User: What is the target, and where does this antibody Fv sit on it?

Target: MMNDRITLQRREAGEDRIGQPTQTWVDLAAVWAHVKFQTGAEAIRANAETSVVKASIRIRARQDVDAGMRAKFKTWLFEIKAPPLPDDRDPRFMFLVCEAVK

Starting design: VH: EVQLVESGGGLVQPGGSLRLSCAASGFTVSDYFVNWVRQAPGKGLEWVGFILAKANRYTTEYSTSVKGRFTISRDNSKNTLYLQMNSLRAEDTAVYYCARALSVFVLRFWGQGTLVTVSS VL: DIQMTQSPSSLSASVGDRVTITCRASSSLADTHWYQQKPGKAPKLLIYDTSNLESGVPSRFSGSGSGTDYTLTISSLQPEDFATYYCQQDFDDFATFGQGTKLEIK

Predicted complex (target, then binder):
């Protein structure tokens, strides 16, 4: 069930006025998603850090998304931590493994 | 430069078979999603089927109008996809396009098409 | 399958006009995509996921909609925009195109 709207972002390399490398974030696409925040119970069972907000974001499979990119959702900014995982039950979809950046 | 080139179209009798090719350049075909779309002369676009990437276990799907008669396959050594069309009917007459997708059905790069005519 | 009905099926307009083409689905969708096709050419992606402008497509093109009703808008028609336009749904297990809207010079 994809009722969440997210914006995917990537880094774009550039140069400042004196030719030094820079990095800026640019919007790649706005897409529908299902954002699932990791619950407290799930975090305890996984022995995960409680200070880090984690989410699994399910989107339609696409080939221009990879680890190190970001997803904006409402006031949340998530970093994509791993290469996207195809959904084994329906490989037309994939999961983004995410941690909030703030 | 991303490019797809369809070939293998021609005149075929009803009940016959034909294999179309989609030769890819500028990308590795096993890493991308590719769809087949057809357009009957003077008509609109009709989705035929897709093949997903190696990461997606090369999953295929077909429209109900062709399922059981058409098969998408690949030859990675030639960087080429195929559409095997069996039990052809007059309504299969169309220009056939292969297209590389951004997302499963969102078709960013298109070939120029190859014409298949099914006629006695 | 979800059916896509485009309105109008053809349209005459002048350079500079604001043009809106609509696409209505037989059941609620999440997104639509829009393609432009000129005679003898392959289709060209314009808008994906309802409102995302494809790279290299002029900003006079825009898309919007939700549920069953989606639109493609050209804010100021140019001579090169005379073509046939197709919407596409992919919400169910298949892709379905609308029947097309032919945009002609007046």
């Amino acid at each position: 069930m994809m009722n969440d709207r997210i914006t995917l972002q990537r880094r774009e390399a550039g140069e400042d006025r004196i030719g030094q490398p820079t990095q800026t974030w640019v919007d790649l696409a706005a897409v529908w998603a299902h954002v699932k925040f990791q619950t407290g119970a799930e975090a305890i069972r996984a022995n995960a850090e409680t200070s880090v907000v984690k989410a699994s974001i399910r989107i339609r499979a696409r080939q221009d998304v990879d680890a190190g990119m970001r997803a904006k959702f409402k006031t949340w900014l998530f970093e994509i931590k791993a290469p996207p995982l195809p959904d084994d039950r329906d490989p037309r979809f994939m999961f983004l493994v995410c941690e909030a950046v703030k | 430069e991303v490019q797809l080139v369809e070939s293998g179209g021609g005149l075929v009798q009803p009940g016959g078979s034909l294999r179309l090719s989609c030769a890819a350049s500028g990308f590795t075909v096993s890493d991308y999603f590719v769809n087949w779309v057809r357009q009957a002369p003077g008509k609109g676009l009709e989705w035929v089927g897709f093949i997903l990437a190696k990461a997606n276990r090369y999953t295929t799907e077909y429209s109900t109008s062709v399922k059981g008669r058409f098969t998408i396959s690949r030859d990675n050594s030639k960087n080429t996809l195929y559409l095997q069309m069996n039990s052809l009917r007059a309504e299969d007459t169309a220009v056939y396009y292969c297209a590389r997708a951004l997302s499963v059905f969102v078709l960013r790069f298109w070939g120029q098409g190859t014409l298949v005519t099914v006629s006695s | 399958d979800i059916q896509m009905t485009q309105s109008p099926s053809s349209l005459s307009a002048s350079v500079g006009d604001r043009v809106t083409i609509t696409c209505r689905a037989s059941s609620s969708l999440a997104d639509t995509h829009w393609y432009q096709q000129k005679p003898g050419k392959a289709p060209k992606l314009l808008i994906y996921d309802t409102s995302n402008l494809e790279s290299g497509v002029p900003s006079r093109f825009s898309g919007s909609g939700s549920g069953t009703d989606y639109t493609l808008t050209i804010s100021s028609l140019q001579p090169e925009d005379f073509a046939t336009y197709y919407c596409q749904q992919d919400f169910d297990d298949f892709a379905t195109f609308g029947q097309g809207t032919k945009l002609e010079i007046k």

Model: It is a head-tail adaptor protein from Massilia. The site spans strands bearing target Arg5, Ala29, Trp32 and Arg60, and loops around Gln63 and Pro91. Numbering is sequential along each chain. All structures and binding changes are computed predictions, not measurements.

User: Heavy-chain Phe33 lies against target Ala61 and Gln63, heavy-chain Arg108 grazes target Asp64, and light-chain Thr32 has no stable contact. Is heavy-chain F33N+R108Q with light-chain T32N worth pursuing for binding?

Model: No, it is predicted to bind worse. No reliable pose emerges, so the cause is unclear.

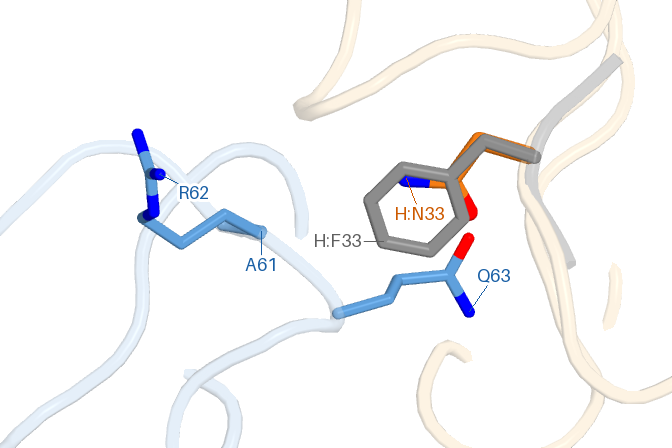
Heavy-chain F33N overlaid on the earlier pose near target Ala61, Arg62 and Gln63, with the old side chain gray, the new orange and the target blue. Each close-up shows one of several predicted models, with close polar atoms joined by dashes; only those that persist from model to model count as bonds in the text.

User: Heavy-chain Leu102 touches target Arg62 and Asp64 and pairs backbones with Gln63. Is heavy-chain F33S+L102G+R108K a weaker or stronger partner?

Model: Weaker, the prediction suggests. Its placement is uncertain, but glycine may remove packing and loosen the loop.

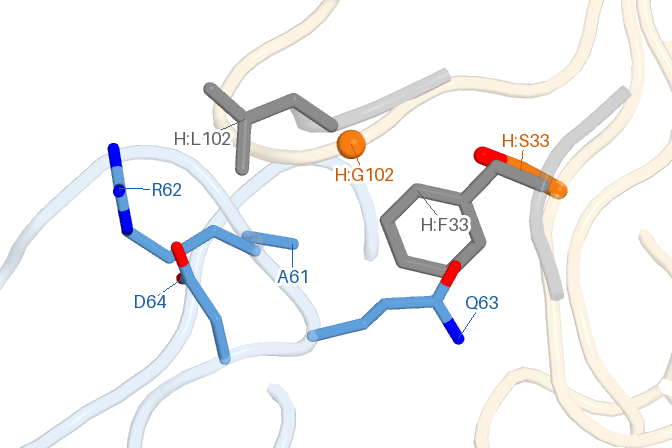
Heavy-chain F33S+L102G overlaid on the earlier pose, beside target Ala61 to Asp64.

User: Heavy-chain Tyr32 rests on target Gln63, and heavy-chain Ser103 hydrogen-bonds to target Ala61's backbone. Does heavy-chain Y32R+S103L+R108Y strengthen or weaken the complex?

Model: It weakens the modelled complex, leaving no dependable pose. Leucine lacks serine's hydroxyl, which may contribute.

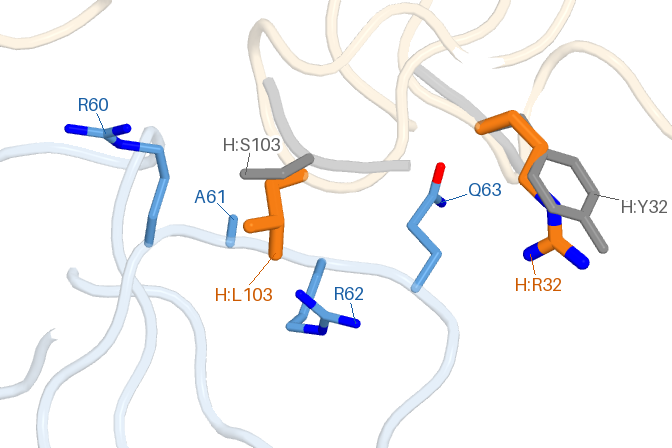
Heavy-chain Y32R+S103L overlaid on the earlier pose, beside target Arg60 to Gln63.

User: Light-chain Phe91 brushes target Arg60. Does light-chain F91L with heavy-chain F33W+S103P improve complementarity?

Model: No, predicted binding worsens. The pose is unresolved, though proline could distort the loop facing target Ala61.

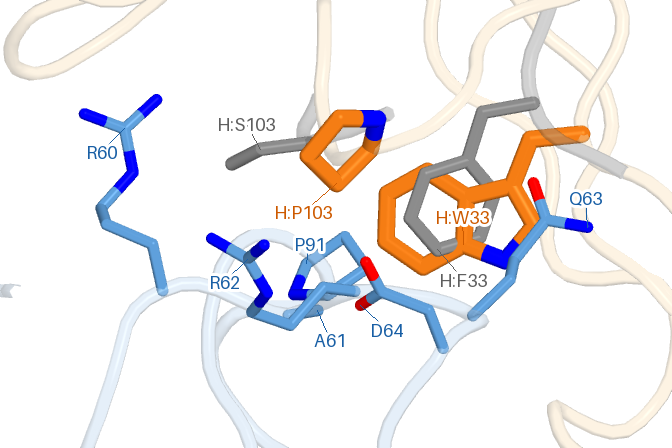
Heavy-chain F33W+S103P with target Arg60 to Asp64 and Pro91.

User: Light-chain Asp31 salt-bridges target Arg5 and hydrogen-bonds to target Trp32. Light-chain Leu29 has no stable contact, and light-chain Asp92 skims target Arg92. How does light-chain L29K+D31E+D92E affect the favourability of binding?

Model: It goes up sharply in the prediction, and this becomes the working design. Light-chain Glu31 keeps the bridge, packs against target Trp32 and bonds to its backbone, perhaps through its longer reach. Light-chain Lys29 grazes target Met2 and Asn3, while light-chain Glu92 finds no steady partner. No substitution can be credited alone.

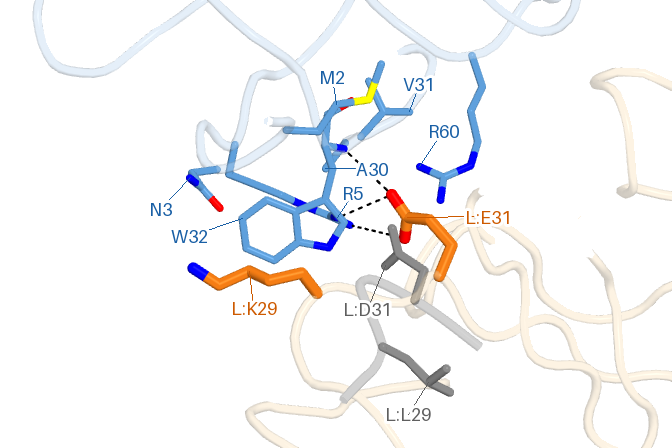
Light-chain L29K+D31E with target Met2, Asn3, Arg5 and Trp32.

User: Light-chain Asn52 touches target Ala29 and hydrogen-bonds to target Ala30's backbone; heavy-chain Ala53 grazes target Gln63. Is heavy-chain A53S with light-chain K29F+N52A worth pursuing?

Model: No, it is expected to bind far worse. Light-chain Phe29 settles against target Asn3 and Trp32, but light-chain Ala52 loses contact, and light-chain Asp49 loses its bond to target Arg5. Those losses plausibly outweigh the gain.

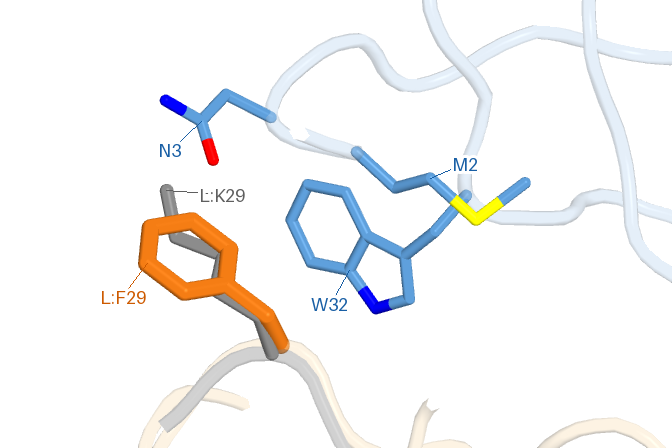
Light-chain K29F with target Met2, Asn3 and Trp32.

User: Heavy-chain F33L+L102I with light-chain N52S alters residues touching target Gln63, Asp64 and Ala29. Is this variant a weaker or stronger partner?

Model: Much weaker, by prediction, with no trustworthy pose. Serine may be too short to cover target Ala29, but its effect is not isolated.

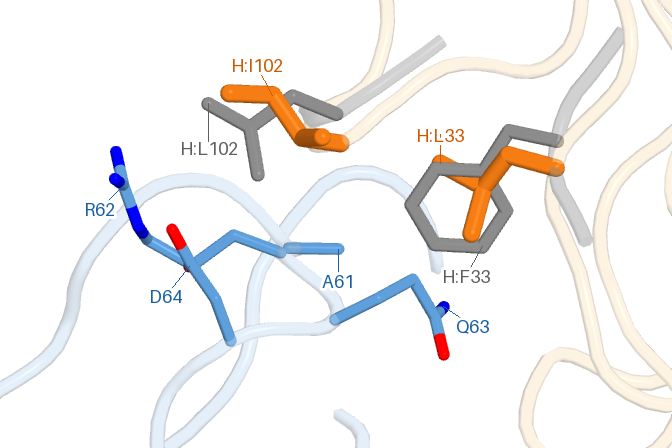
Heavy-chain F33L+L102I with target Ala61 to Asp64.

User: Heavy-chain Arg57 salt-bridges target Asp88, while light-chain Glu92 and Asp93 now lack steady partners. Does heavy-chain R57Y with light-chain E92W+D93Y strengthen or weaken the complex?

Model: It does neither appreciably in the model, so the working design stays. Light-chain Trp92 covers target Met2, Trp32, Arg60 and Phe93, light-chain Tyr93 meets target Arg92 and Phe93, and heavy-chain Tyr57 meets target Pro91. The new packing may merely offset the lost bridge and other contacts.

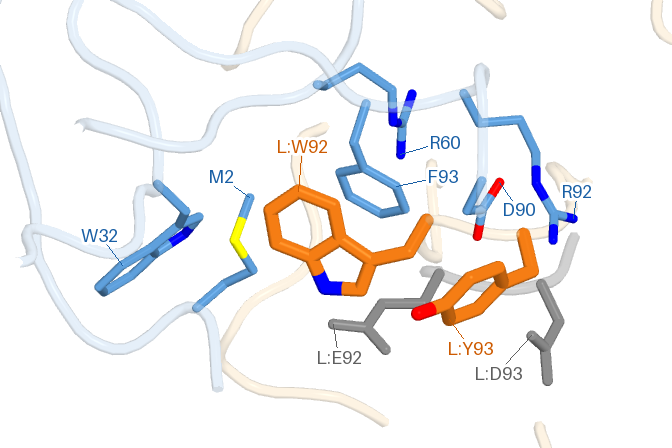
Light-chain E92W+D93Y with target Met2, Trp32, Arg60, Arg92 and Phe93.

User: Heavy-chain Leu52 rests on target Pro91, and heavy-chain Ser103 now just brushes target Ala61 and Arg62. Does heavy-chain L52V+S103G with light-chain D93I improve complementarity?

Model: No, computed binding worsens greatly. Heavy-chain Val52 still reaches target Pro91, and light-chain Ile93 meets target Arg92. Heavy-chain Gly103 gains a backbone bond to target Gln63 while heavy-chain Asp31 and Phe33 lose theirs, suggesting an unfavourable rearrangement.

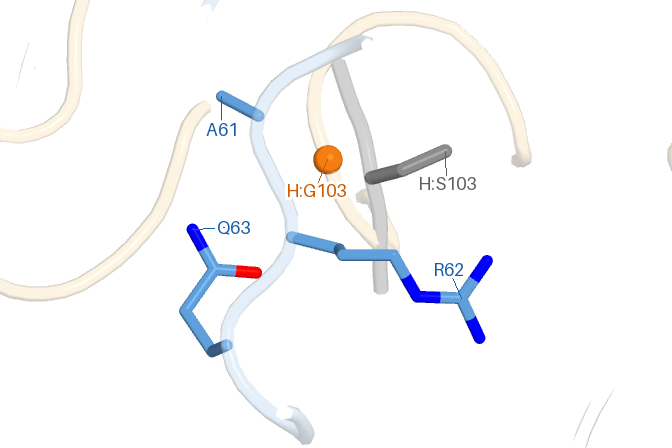
Heavy-chain S103G with target Ala61, Arg62 and Gln63.

User: Heavy-chain Asn56 skims target Pro86 and Pro91. How does heavy-chain N56L with light-chain N52A+E92D affect the favourability of binding?

Model: It is predicted to fall steeply. The pose is unreliable, but alanine may again give up the packing against target Ala29.

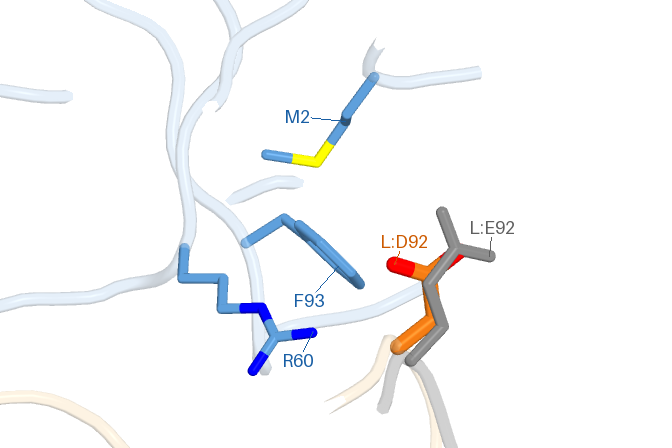
Light-chain E92D with target Met2, Arg60 and Phe93.

User: Heavy-chain F33W+L52F enlarges the residues on target Gln63 and Pro91, and light-chain F91M changes one beside target Arg60. Is the combination worth pursuing?

Model: No, predicted binding is far worse. Heavy-chain Trp33 adds contact with target Arg62, and heavy-chain Phe52 with target Arg92, but the bridge from heavy-chain Arg57 to target Asp88 disappears. The extra bulk may shift the fit.

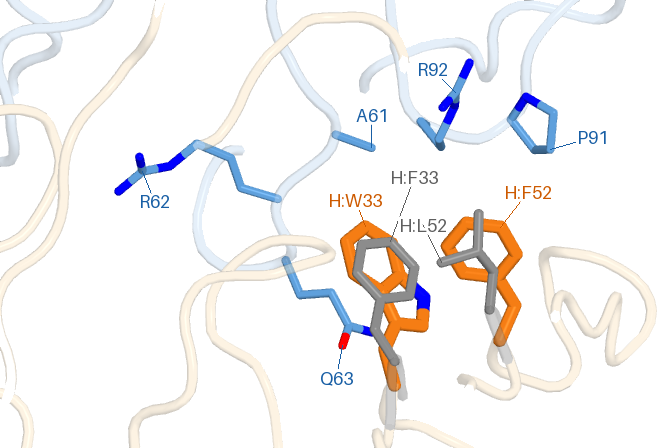
Heavy-chain F33W+L52F with target Ala61 to Gln63, Pro91 and Arg92.

User: Light-chain Glu31 holds target Arg5 and Trp32, while heavy-chain Tyr32 now only grazes target Gln63. Is heavy-chain Y32L+F33L with light-chain E31Y a weaker or stronger partner?

Model: Far weaker, the model suggests, and without a settled pose. Tyrosine cannot supply the charge that pairs with target Arg5, a likely cost.

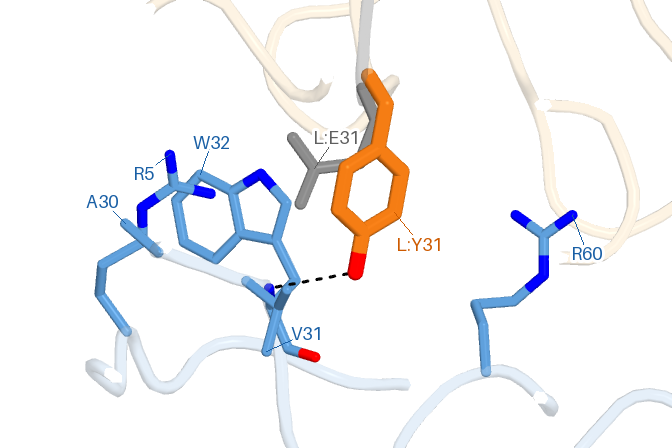
Light-chain E31Y with target Arg5, Trp32 and Arg60.

User: Light-chain Tyr48, in the framework, brushes target Leu28, Ala29 and Arg62. Does light-chain Y48W with heavy-chain Y32F+F33L strengthen or weaken the complex?

Model: It weakens the predicted complex greatly, with no reliable contacts to explain why. Every variant carrying heavy-chain F33L so far fares badly, though always alongside other substitutions.

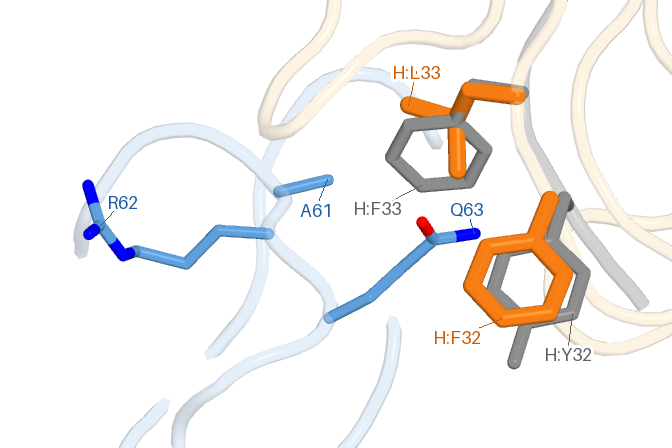
Heavy-chain Y32F+F33L with target Ala61, Arg62 and Gln63.

User: Heavy-chain A53L with light-chain N52D+F91D replaces residues facing target Gln63, Ala29 and Arg60, respectively. Does it improve complementarity?

Model: No, modelled binding worsens markedly, and the placement is uncertain. Burying a charge against target Ala29 could be costly.

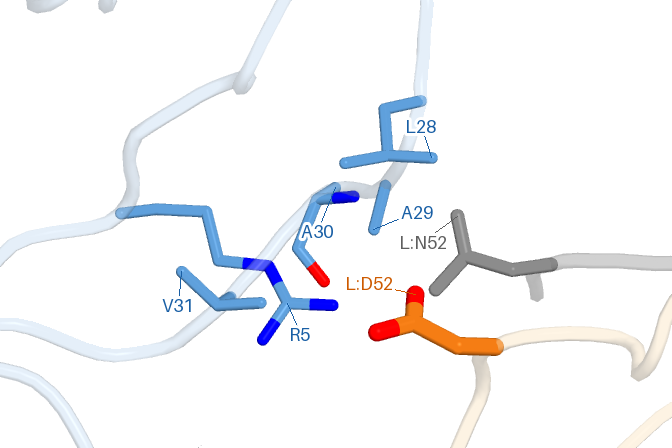
Light-chain N52D with target Arg5 and Leu28 to Val31.

User: Heavy-chain Ala55 grazes target Pro86, heavy-chain Phe105 has no stable contact, and light-chain Asn52 still holds target Ala29 and Ala30. How does heavy-chain A55K+F105Y with light-chain N52V affect the favourability of binding?

Model: It rises greatly in the prediction, making this the working design. Heavy-chain Tyr105 and Val104 now pack against target Arg60, which also gains a backbone hydrogen bond with light-chain Glu92. Heavy-chain Lys55 only skims target Pro84 and Pro86. Light-chain Val52 stays on target Ala29 without asparagine's hydrogen bond, and light-chain Glu31 releases target Trp32. Enclosing target Arg60 may drive the gain, but the substitutions are not separated.

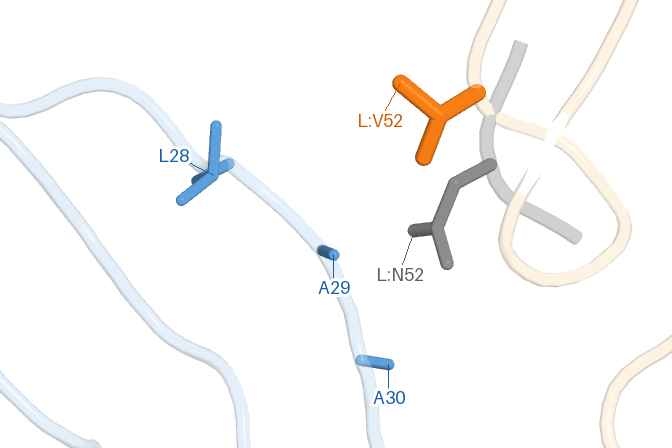
Light-chain N52V with target Leu28, Ala29 and Ala30.

User: Heavy-chain Phe33 still covers target Ala61 and Gln63; light-chain Phe91 and Phe94 brush target Arg60 and Arg92, respectively. Is heavy-chain F33S with light-chain F91L+F94Y worth pursuing?

Model: Not for binding, which is predicted to stay about the same. Heavy-chain Ser33 loses contact, but light-chain Leu91 makes a backbone bond to target Arg60, and heavy-chain Tyr105 hydrogen-bonds to target Arg92. These may compensate for the missing ring.

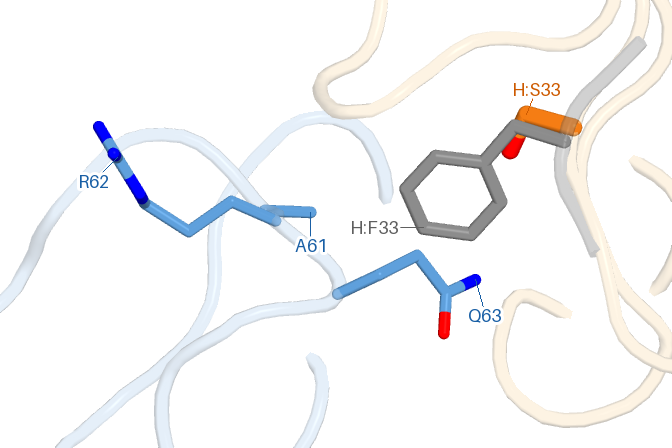
Heavy-chain F33S with target Ala61, Arg62 and Gln63.

User: Light-chain Ser28 and Ala30 lightly touch target Trp32. Is light-chain S28D+A30G+F91Y a weaker or stronger partner?

Model: Apparently neither, by prediction. Light-chain Gly30 and Glu31 gain hydrogen bonds with target Trp32, while light-chain Lys29 trades its bond to target Asn3 for packing, perhaps an even exchange.

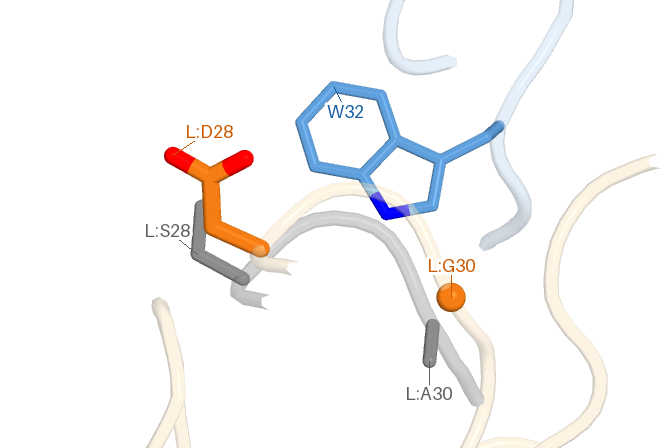
Light-chain S28D+A30G with target Trp32.

User: Which design is best overall?

Model: The one carrying heavy-chain A55K+F105Y and light-chain L29K+D31E+N52V+D92E. It is predicted to bind far better than the start, with a confidently modelled interface.

Final design: VH: EVQLVESGGGLVQPGGSLRLSCAASGFTVSDYFVNWVRQAPGKGLEWVGFILAKKNRYTTEYSTSVKGRFTISRDNSKNTLYLQMNSLRAEDTAVYYCARALSVYVLRFWGQGTLVTVSS VL: DIQMTQSPSSLSASVGDRVTITCRASSSKAETHWYQQKPGKAPKLLIYDTSVLESGVPSRFSGSGSGTDYTLTISSLQPEDFATYYCQQDFEDFATFGQGTKLEIK

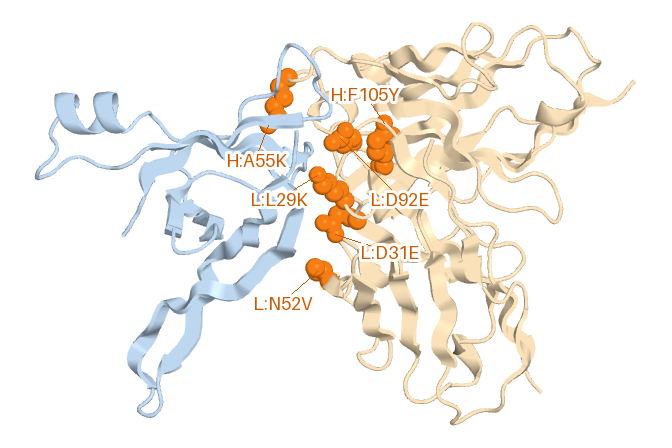
The final complex, with the target pale blue, the binder pale orange and side chains that differ from the start as orange spheres.

User: What does this target want from a binder?

Model: The predictions favour acids facing its arginines: light-chain Glu31, Asp49, Asp90 and Asp93 pair with target Arg5, Arg62, Arg60 and Arg92, respectively. They also favour heavy-chain Val104 and aromatic Tyr105 around target Arg60, and an uncharged light-chain residue 52 large enough to cover target Ala29, such as valine.

Heavy-chain residues 31, 33 and 102 to 104 hold the target's Ala61 to Asp64 loop through backbone bonds and packing. Heavy-chain Leu52 and Thr59 cover target Pro91, and heavy-chain Arg57 bridges to target Asp88.

The predictions discourage replacing heavy-chain Leu102 or Ser103, removing the acid at light-chain 31, or putting alanine, serine or aspartate at light-chain 52. Phenylalanine is the safer choice at heavy-chain 33, although one variant tolerates serine, and extra aromatic contact does not by itself improve predicted binding. Because the substitutions come in groups, each preference remains an inference.